# Reading a nanobody interface on a CHCH domain protein

The target is a CHCH domain-containing protein from Metakinetoplastina: MVFSMDSNICDEEVTTWRKCIERNLGDHKLEKKCSAELALFDRCIASWRLNGAKEVKIKGESEGEPPPQCAALSCLIGTCLRNTDYDFSRCKVPMQYFKHCVKSFYGSEYVV

The starting binder is a nanobody (VHH) of 120 residues: QVQLQESGGGLVQPGGSLRLSCAASGFTFGFPFSSWVRQAPGEGREWVSSILLSGGETYYADSVKGRFTIARDNVKNTLYLLMDSLKSDDTAVYYCARGWDGFDLEPASWGQGTQVTVSS

Here is the predicted structure of the unmutated complex.
Amino acid sequence: MVFSMDSNICDEEVTTWRKCIERNLGDHKLEKKCSAELALFDRCIASWRLNGAKEVKIKGESEGEPPPQCAALSCLIGTCLRNTDYDFSRCKVPMQYFKHCVKSFYGSEYVV
Amino acid sequence: QVQLQESGGGLVQPGGSLRLSCAASGFTFGFPFSSWVRQAPGEGREWVSSILLSGGETYYADSVKGRFTIARDNVKNTLYLLMDSLKSDDTAVYYCARGWDGFDLEPASWGQGTQVTVSS
């Protein structure tokens, strides 16, 4: 299998992280409040990558979508904008978190 | 990599209308926003409008609210900007863009642009 993306990889960690982000959308302390959940996600990704010397060479047409695990995080960007009366500056963290999720699964070289 | 091609620009009189199109091909790397940015001669870039691809919510600069409509055809992967009640101040090259941040003037990807000229 050239593509090693599985919908189960770190799924529980992403879900826990997403729920924390959702509870704290628009909060200036969101990063502090959800730092533990992010750390658990990062640890899961690091463990996954240590066990797979998988090349992140998946640049094919099927990869024009975010990882399935990250899809719900993009919806939170919209929720944040609605909740903050479209104050884009208050929603930068959800945008950064979505980018971080994509880079974690696809690799930083893949998405830069 | 994504390739973006704008079309639909032209010369119109004040009060006129245009529809810009942006065809996307290739891969977007999961970018959450698609946007229109414009640049008038001798000016910096100005964000015009964005759409959040998940859920389809739209955003507009104050200078175009009520006159411009951004829309997307998800099946054709085509972005539109419907421009009504055009003013001379709308004269610019219009670029479509994809990015992580919907109001960034340095997006991850953009096209070559299409010229809109509003003059009497």
């Amino acid at each position: 299998m050239v593509f090693s993306m599985d919908s189960n990889i770190c799924d529980e960690e992403v879900t826990t992280w997403r729920k924390c982000i959702e509870r704290n959308l628009g909060d200036h302390k969101l990063e502090k409040k959800c730092s533990a959940e992010l750390a658990l996600f990062d640890r899961c990704i690091a463990s996954w990558r240590l066990n797979g010397a998988k090349e992140v060479k998946i640049k094919g047409e099927s990869e024009g979508e975010p990882p399935p695990q990250c899809a719900a995080l993009s919806c939170l960007i919209g929720t944040c904008l609605r909740n903050t009366d479209y104050d884009f500056s208050r929603c930068k963290v959800p945008m950064q978190y979505f980018k971080h999720c994509v880079k974690s699964f696809y690799g930083s070289e893949y998405v830069v | 990599q994504v390739q973006l091609q704008e079309s639909g620009g032209g010369l119109v009189q004040p009060g006129g209308s245009l529809r810009l199109s942006c065809a996307a091909s290739g891969f977007t790397f999961g970018f959450p926003f698609s946007s229109w940015v414009r640049q008038a001669p001798g000016e910096g870039r100005e964000w015009v409008s964005s759409i959040l691809l998940s859920g389809g919510e739209t955003y507009y600069a104050d200078s175009v609210k009520g006159r411009f409509t951004i829309a997307r055809d998800n099946v054709k992967n085509t972005l539109y900007l419907l421009m009504d009640s055009l003013k001379s101040d709308d004269t610019a090259v219009y670029y479509c863009a994809r990015g992580w941040d919907g109001f960034d003037l340095e997006p991850a990807s953009w096209g070559q642009g299409t010229q809109v000229t509003v003059s009497s």

The site is mostly helical. The target offers hydrophobic I77, L81, F88, M95, F98 and V102, positively charged R82, K92 and K99, and loop residues including G64, Y86 and Y110. All three of the binder's variable loops, CDR1 to CDR3, reach this surface. Numbering runs sequentially along each chain and follows no antibody scheme.

All structures and binding outcomes here are computed predictions, and none has been measured. Each design makes one substitution in the working design, the best variant so far, and is compared with it.

## Design 1: E57D

Is E57D predicted to enhance binding to the target?

Result: No, predicted binding is about the same, so the working design keeps E57. This CDR2 glutamate packs against target R82, forms a salt bridge with it and hydrogen-bonds to target Y86. The shorter aspartate retains only the salt bridge, which suggests that the charge pairing matters most.

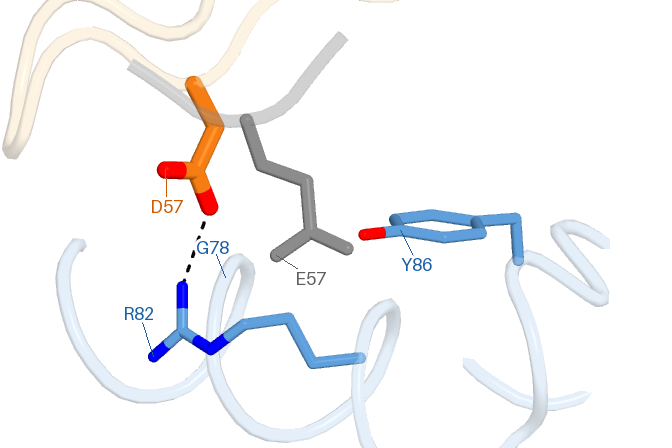
E57D, with the old side chain in gray, the new one in orange and target G78, R82 and Y86 in blue. Each close-up shows one of several predicted models, with close polar atoms joined by dashes; the text follows the consensus of the predictions, so the two can differ.

## Design 2: S54D

Does S54D weaken or strengthen the binder's modelled grip?

Result: It greatly weakens the modelled grip, and S54 stays. In CDR2, serine hydrogen-bonds to target S74, whereas the aspartate variant cannot be placed reliably. Aspartate adds a charge and cannot donate a hydrogen bond as serine does, and either difference may be responsible.

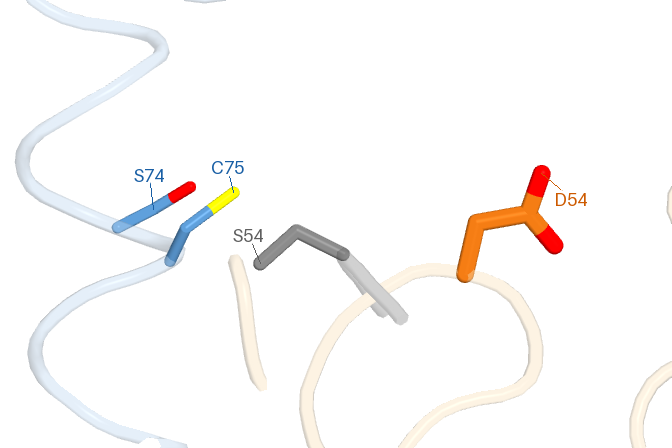
S54D overlaid on the earlier pose, beside target S74 and C75.

## Design 3: P32L

Is the predicted effect of P32L on affinity enhancing, neutral or detrimental?

Result: Detrimental in the prediction, so proline remains. P32 in CDR1 rests against target I77 and F98. With leucine, the binding geometry becomes uncertain. Leucine is hydrophobic too, so the spot may depend on proline's compact ring or its restraint of the backbone.

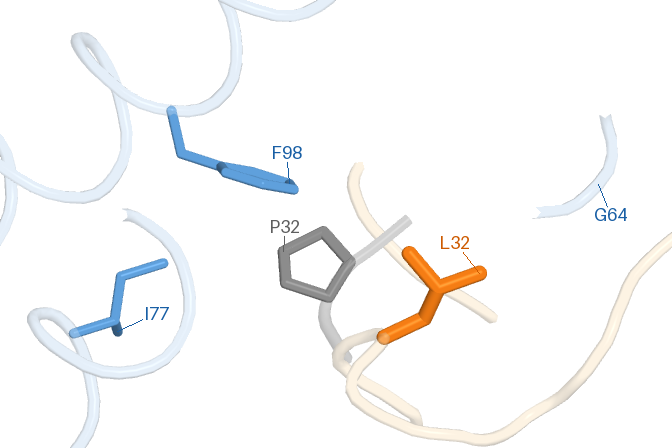
P32L overlaid on the earlier pose, with target G64, I77 and F98.

## Design 4: P107G

Is the P107G variant expected to bind better?

Result: Yes, it enhances predicted binding and becomes the working design. Neither residue at this CDR3 position keeps a steady contact with the target. Elsewhere, however, binder F33 gains packing against target F88, and binder D104 gains a salt bridge with target K92. Glycine's flexibility plausibly lets the loop settle differently.

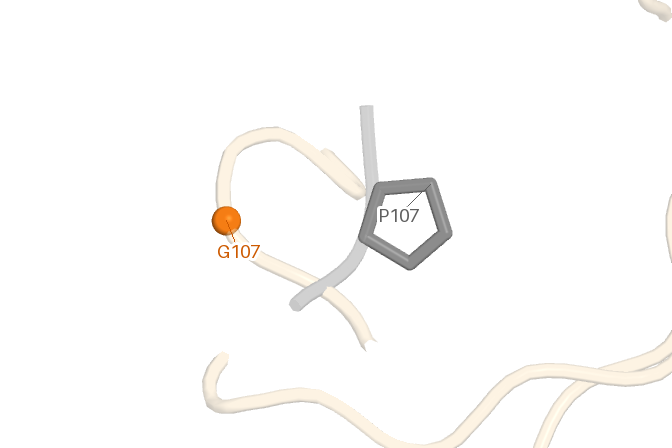
P107G, with no target residue near enough to be drawn.

## Design 5: F27N

Would F27N loosen or tighten the predicted hold on the target?

Result: It loosens the predicted hold and is set aside. In the working design, F27 of CDR1 only grazes target S62 and E63, and asparagine similarly brushes target E61 and G64. These faint contacts do not explain the loss.

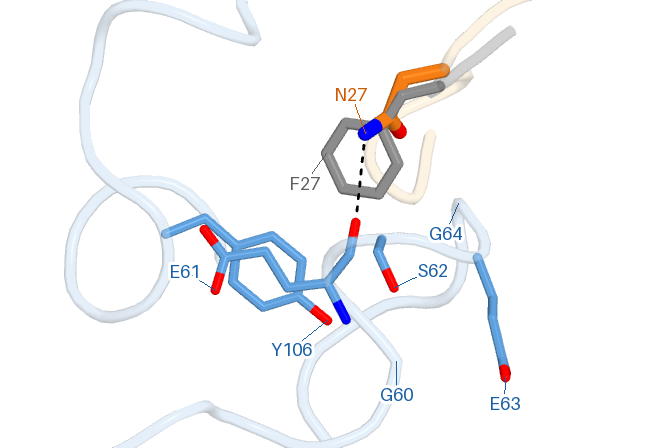
F27N beside the target stretch from G60 to G64 and target Y106.

## Design 6: P32G

How should P32G be classed for computed affinity: enhancing, neutral or detrimental?

Result: Strongly detrimental to computed affinity, and P32 is kept. Glycine removes the ring that meets target I77 and F98, and no dependable bound arrangement emerges. Lost packing and a looser CDR1 backbone could both contribute.

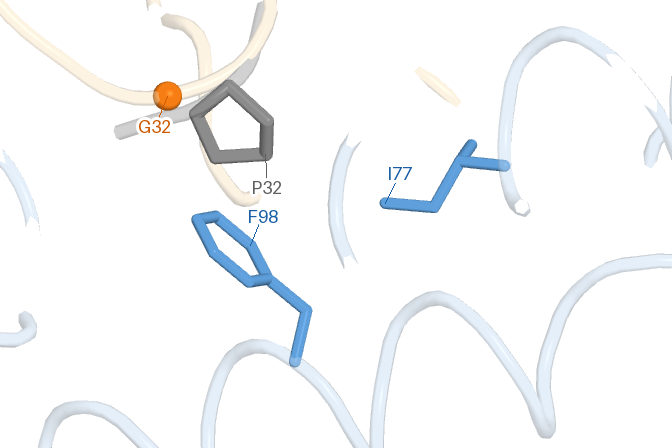
P32G with target I77 and F98.

## Design 7: Y59R

Does Y59R enhance binding in the model?

Result: No, it reduces modelled binding, so tyrosine stays. Y59 in CDR2 lies against target L81, Y86 and F88, while arginine keeps only the F88 contact. An aromatic ring probably covers this largely nonpolar patch better than a flexible, charged chain.

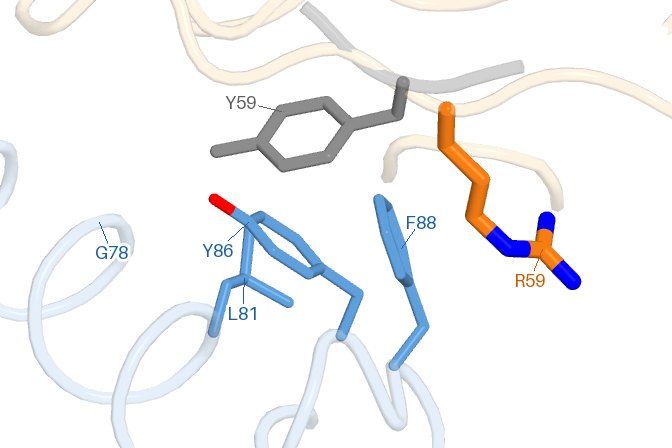
Y59R with target G78, L81, Y86 and F88.

## Design 8: W100Y

Should W100Y be expected to weaken or strengthen the grip?

Result: It weakens the predicted grip sharply and is not carried forward. W100 in CDR3 packs against target F98, K99 and V102, but the tyrosine variant has no trustworthy placement. Aromatic character alone seems insufficient, perhaps because tryptophan's larger double ring is needed to span the patch.

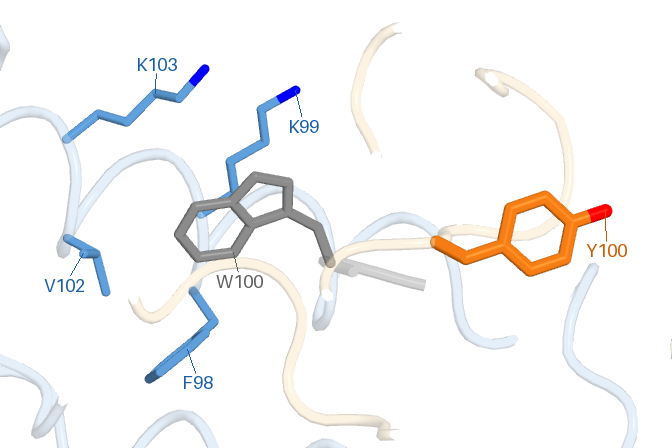
W100Y overlaid on the earlier pose, with target F98, K99, V102 and K103.

## Design 9: F33W

For predicted affinity, is F33W enhancing, neutral or detrimental?

Result: Highly detrimental, as predicted affinity falls far, and F33 remains. This CDR1 phenylalanine nestles among target I77, L81, F88 and M95. With tryptophan, the model cannot settle on a convincing complex. The hydrophobic cluster may have too little room for the larger ring.

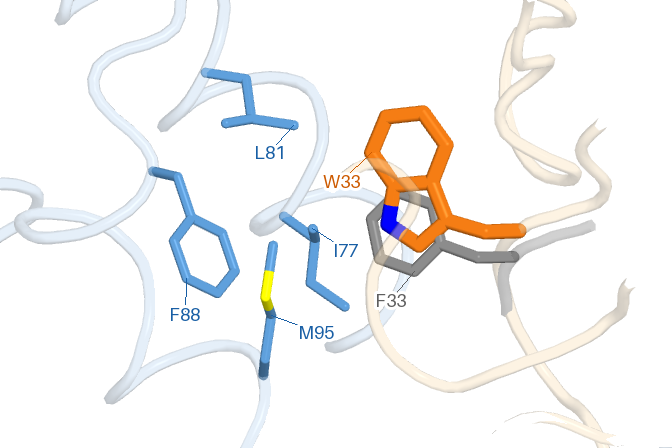
F33W among target I77, L81, F88 and M95.

## Design 10: G26S

Does G26S improve computed binding?

Result: No, computed binding is much worse, and glycine is retained. G26 in CDR1 scarcely reaches target S62, and the serine variant's position on the target is unclear. So marginal a contact does not account for the drop, though the loop may need backbone angles that glycine adopts most easily.

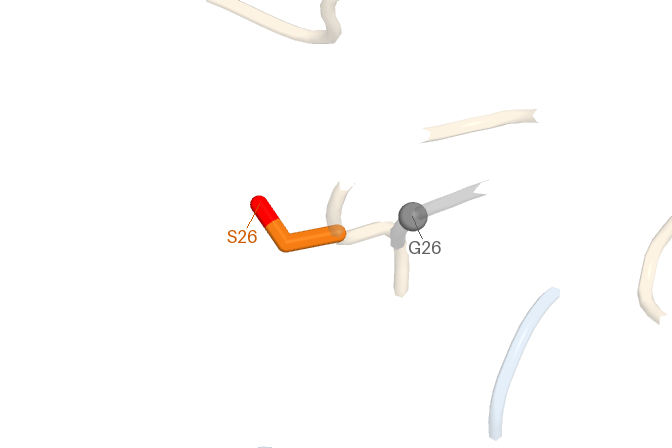
G26S, with no target residue within drawing distance.

## Design 11: P32I

Is the modelled grip weaker or stronger with P32I?

Result: Far weaker in the model, so P32 stays. Proline's packing against target I77 and F98 gives way to an unreliable fit. Isoleucine, leucine and glycine all fall short, which points to a need for proline's particular shape or rigidity.

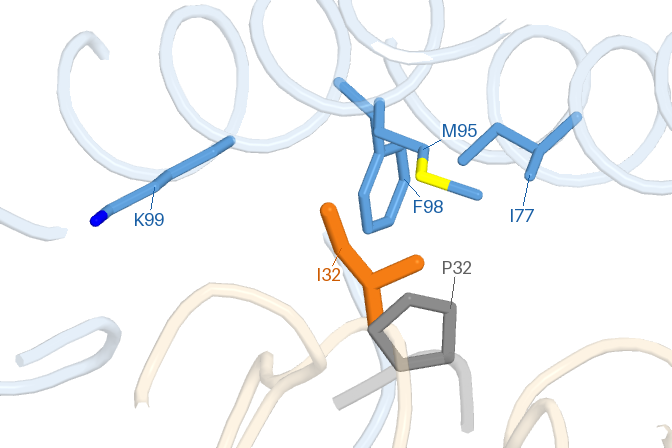
P32I with target I77, M95, F98 and K99.

## Design 12: G26H

Does G26H count as enhancing, neutral or detrimental for expected affinity?

Result: Severely detrimental to expected affinity, and it is dropped. Glycine lightly touches target S62, while histidine leaves the complex poorly defined. With small serine and bulky histidine both faring badly, the loop may have little tolerance for a side chain here.

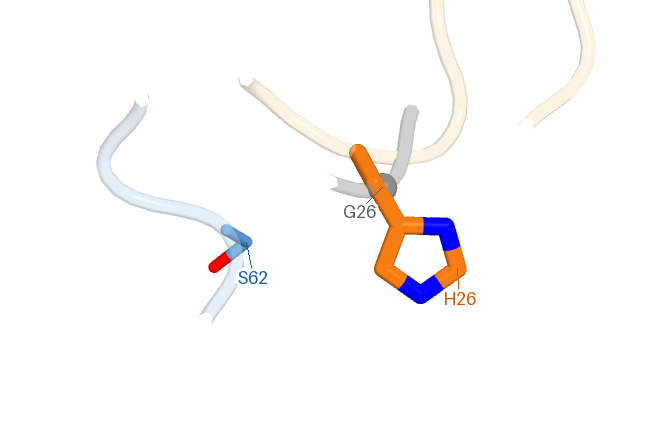
G26H overlaid on the earlier pose, near target S62.

## Design 13: D101I

Is binding predicted to improve with D101I?

Result: No, predicted binding falls steeply, and D101 is kept. This CDR3 aspartate forms a salt bridge with target K92 and packs against target M95. The isoleucine variant yields no credible docking. A nonpolar side chain might suit methionine, but it cannot pair with the lysine's charge, which is the likely cost.

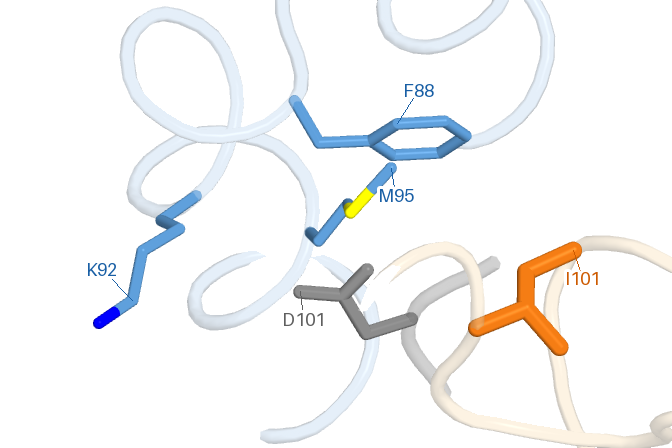
D101I with target F88, K92 and M95.

## Design 14: F103V

Does F103V weaken or strengthen the computed grip?

Result: It greatly strengthens the computed grip and joins P107G in the working design. Both phenylalanine and valine at this CDR3 position pack against target F88, so the contacts alone do not explain the gain. Valine's compact, beta-branched shape may fit the loop against that ring more comfortably.

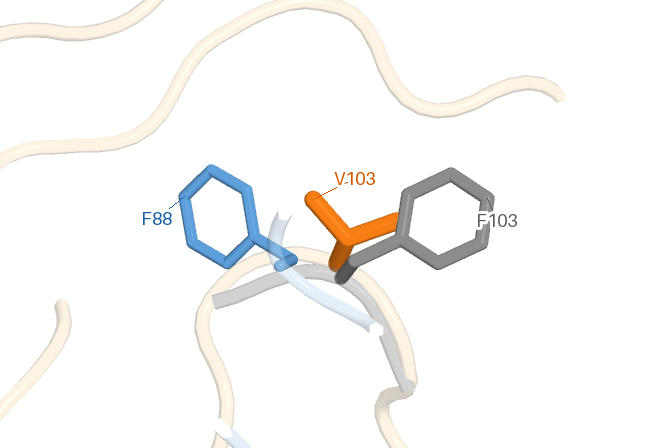
F103V beside target F88.

## Design 15: L52N

Which describes the modelled effect of L52N on affinity: enhancing, neutral or detrimental?

Result: Very detrimental in the model, and leucine stays. L52 in CDR2 makes only glancing contact with target S74, I77 and G78, yet the asparagine variant cannot be positioned with confidence. The contacts explain little, although a polar amide may be costly beside the hydrophobic part of the interface.

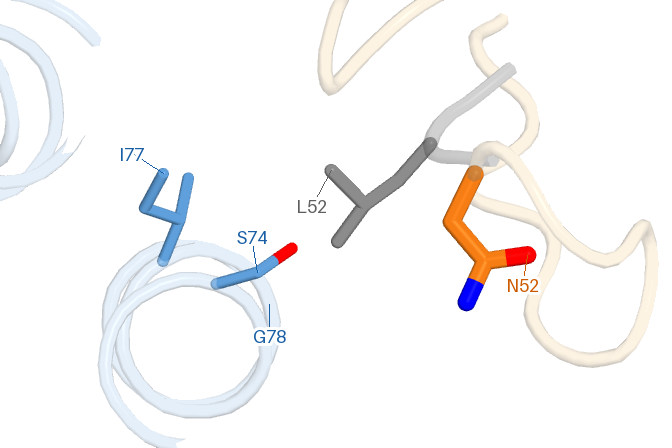
L52N with target S74, I77 and G78.

## Design 16: D101R

Does the D101R variant enhance predicted binding?

Result: No, it reduces predicted binding by a wide margin, so aspartate remains. D101 pairs with target K92 and leans on target M95, whereas arginine gives no reliable complex. As with isoleucine, the negative charge is lost, and arginine may also repel the lysine.

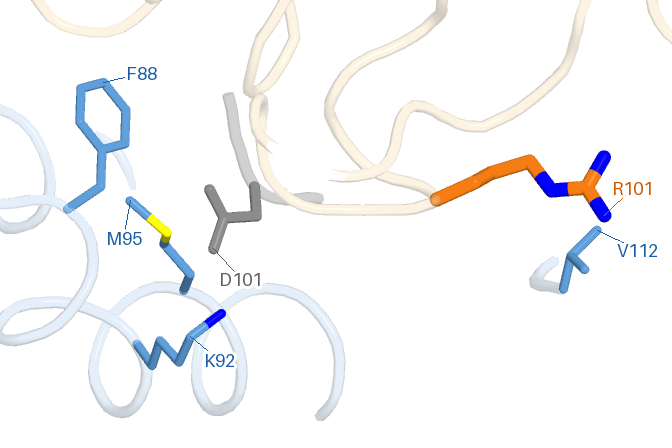
D101R overlaid on the earlier pose, with target F88, K92, M95 and V112.

## Design 17: V103L

Would V103L weaken or strengthen the expected hold?

Result: It weakens the expected hold drastically, and V103 is retained. Valine sits against target F88, but with leucine the binding mode is uncertain. Size alone cannot be the reason, since the larger phenylalanine also packs there. Branching next to the backbone may be what favors valine over both.

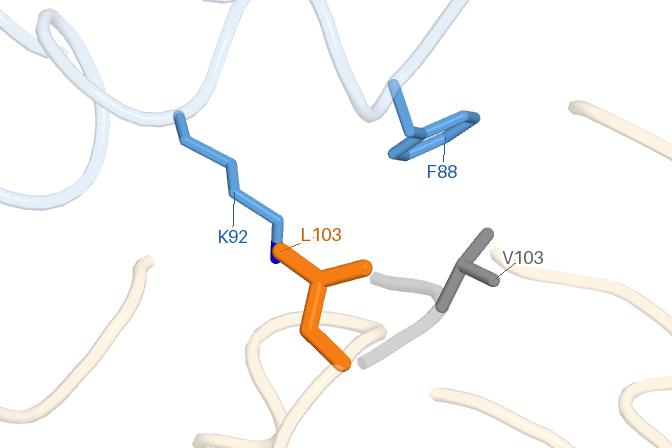
V103L overlaid on the earlier pose, with target F88 and K92.

## Design 18: E57S

Is E57S enhancing, neutral or detrimental for computed affinity?

Result: Detrimental to computed affinity, so glutamate stays. E57 engages target R82 and Y86, while serine makes no lasting contact with the target. Because aspartate keeps the salt bridge and performs about as well as glutamate in design 1, the missing negative charge is the likeliest cause.

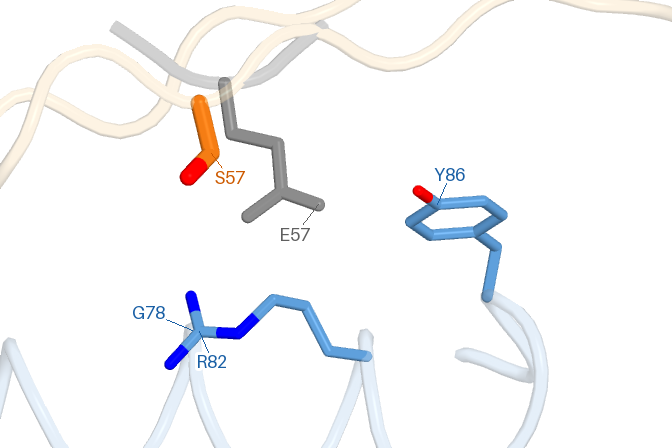
E57S with target G78, R82 and Y86.

## Design 19: W100D

Is W100D expected to enhance binding?

Result: No, expected binding is far poorer, and tryptophan is kept. In the working design, W100 covers target F98, K99, V102 and V111. The aspartate variant finds no well-defined seat, although it could in principle pair with the lysine. Together with the tyrosine result, this suggests that broad packing is what counts here.

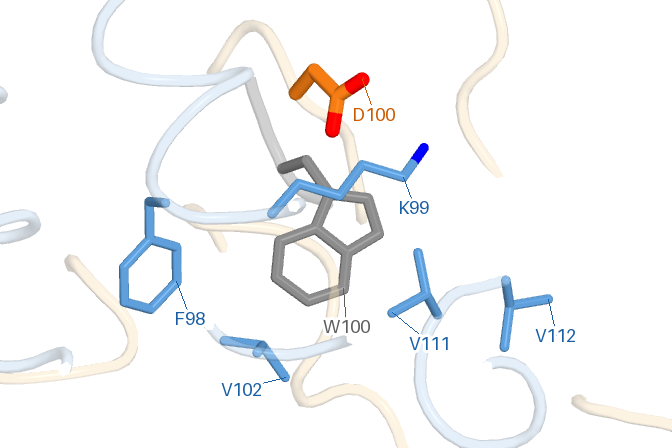
W100D with target F98, K99, V102, V111 and V112.

## Which design ranks highest?

The best design of the series carries P107G and F103V: QVQLQESGGGLVQPGGSLRLSCAASGFTFGFPFSSWVRQAPGEGREWVSSILLSGGETYYADSVKGRFTIARDNVKNTLYLLMDSLKSDDTAVYYCARGWDGVDLEGASWGQGTQVTVSS

Its predicted binding is far better than that of the starting design, and its interface is modelled with moderate confidence.

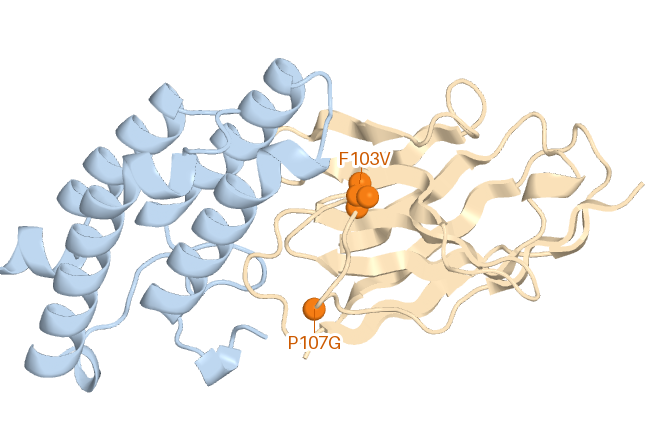
The whole final complex, with the target in pale blue, the binder in pale orange and the substituted positions, F103V and P107G, as orange spheres.

## What does this target want from a binder?

The predictions favor closely fitted nonpolar side chains over the target's helices. Binder P32 meets target I77 and F98, binder F33 sits among target I77, L81, F88 and M95, and binder Y59 covers target L81, Y86 and F88. In CDR3, they favor the broad ring of W100 against target F98, K99, V102 and V111, and compact V103 against target F88.

Around this core, they favor acidic residues facing the target's positive charges: glutamate or aspartate at binder position 57 for target R82, and binder D101, joined by D104, for target K92. Neutral binder S54 supplies a hydrogen bond to target S74. In the final model, binder F27 and F29 also lie against target Y110 and binder T28 hydrogen-bonds to the backbone of target G64, though positions 28 and 29 are untested.

Binder residues with little direct contact matter too, with glycine preferred at 26 and 107 and leucine at 52. The predictions argue against removing the binder's negative charge at 57 or 101, adding charge at 54, 59 or 100, or replacing F27 or L52 with asparagine. They also disfavor every tested replacement of P32, and even the seemingly conservative F33W, W100Y and V103L, which suggests that this surface selects for shape as well as chemical class.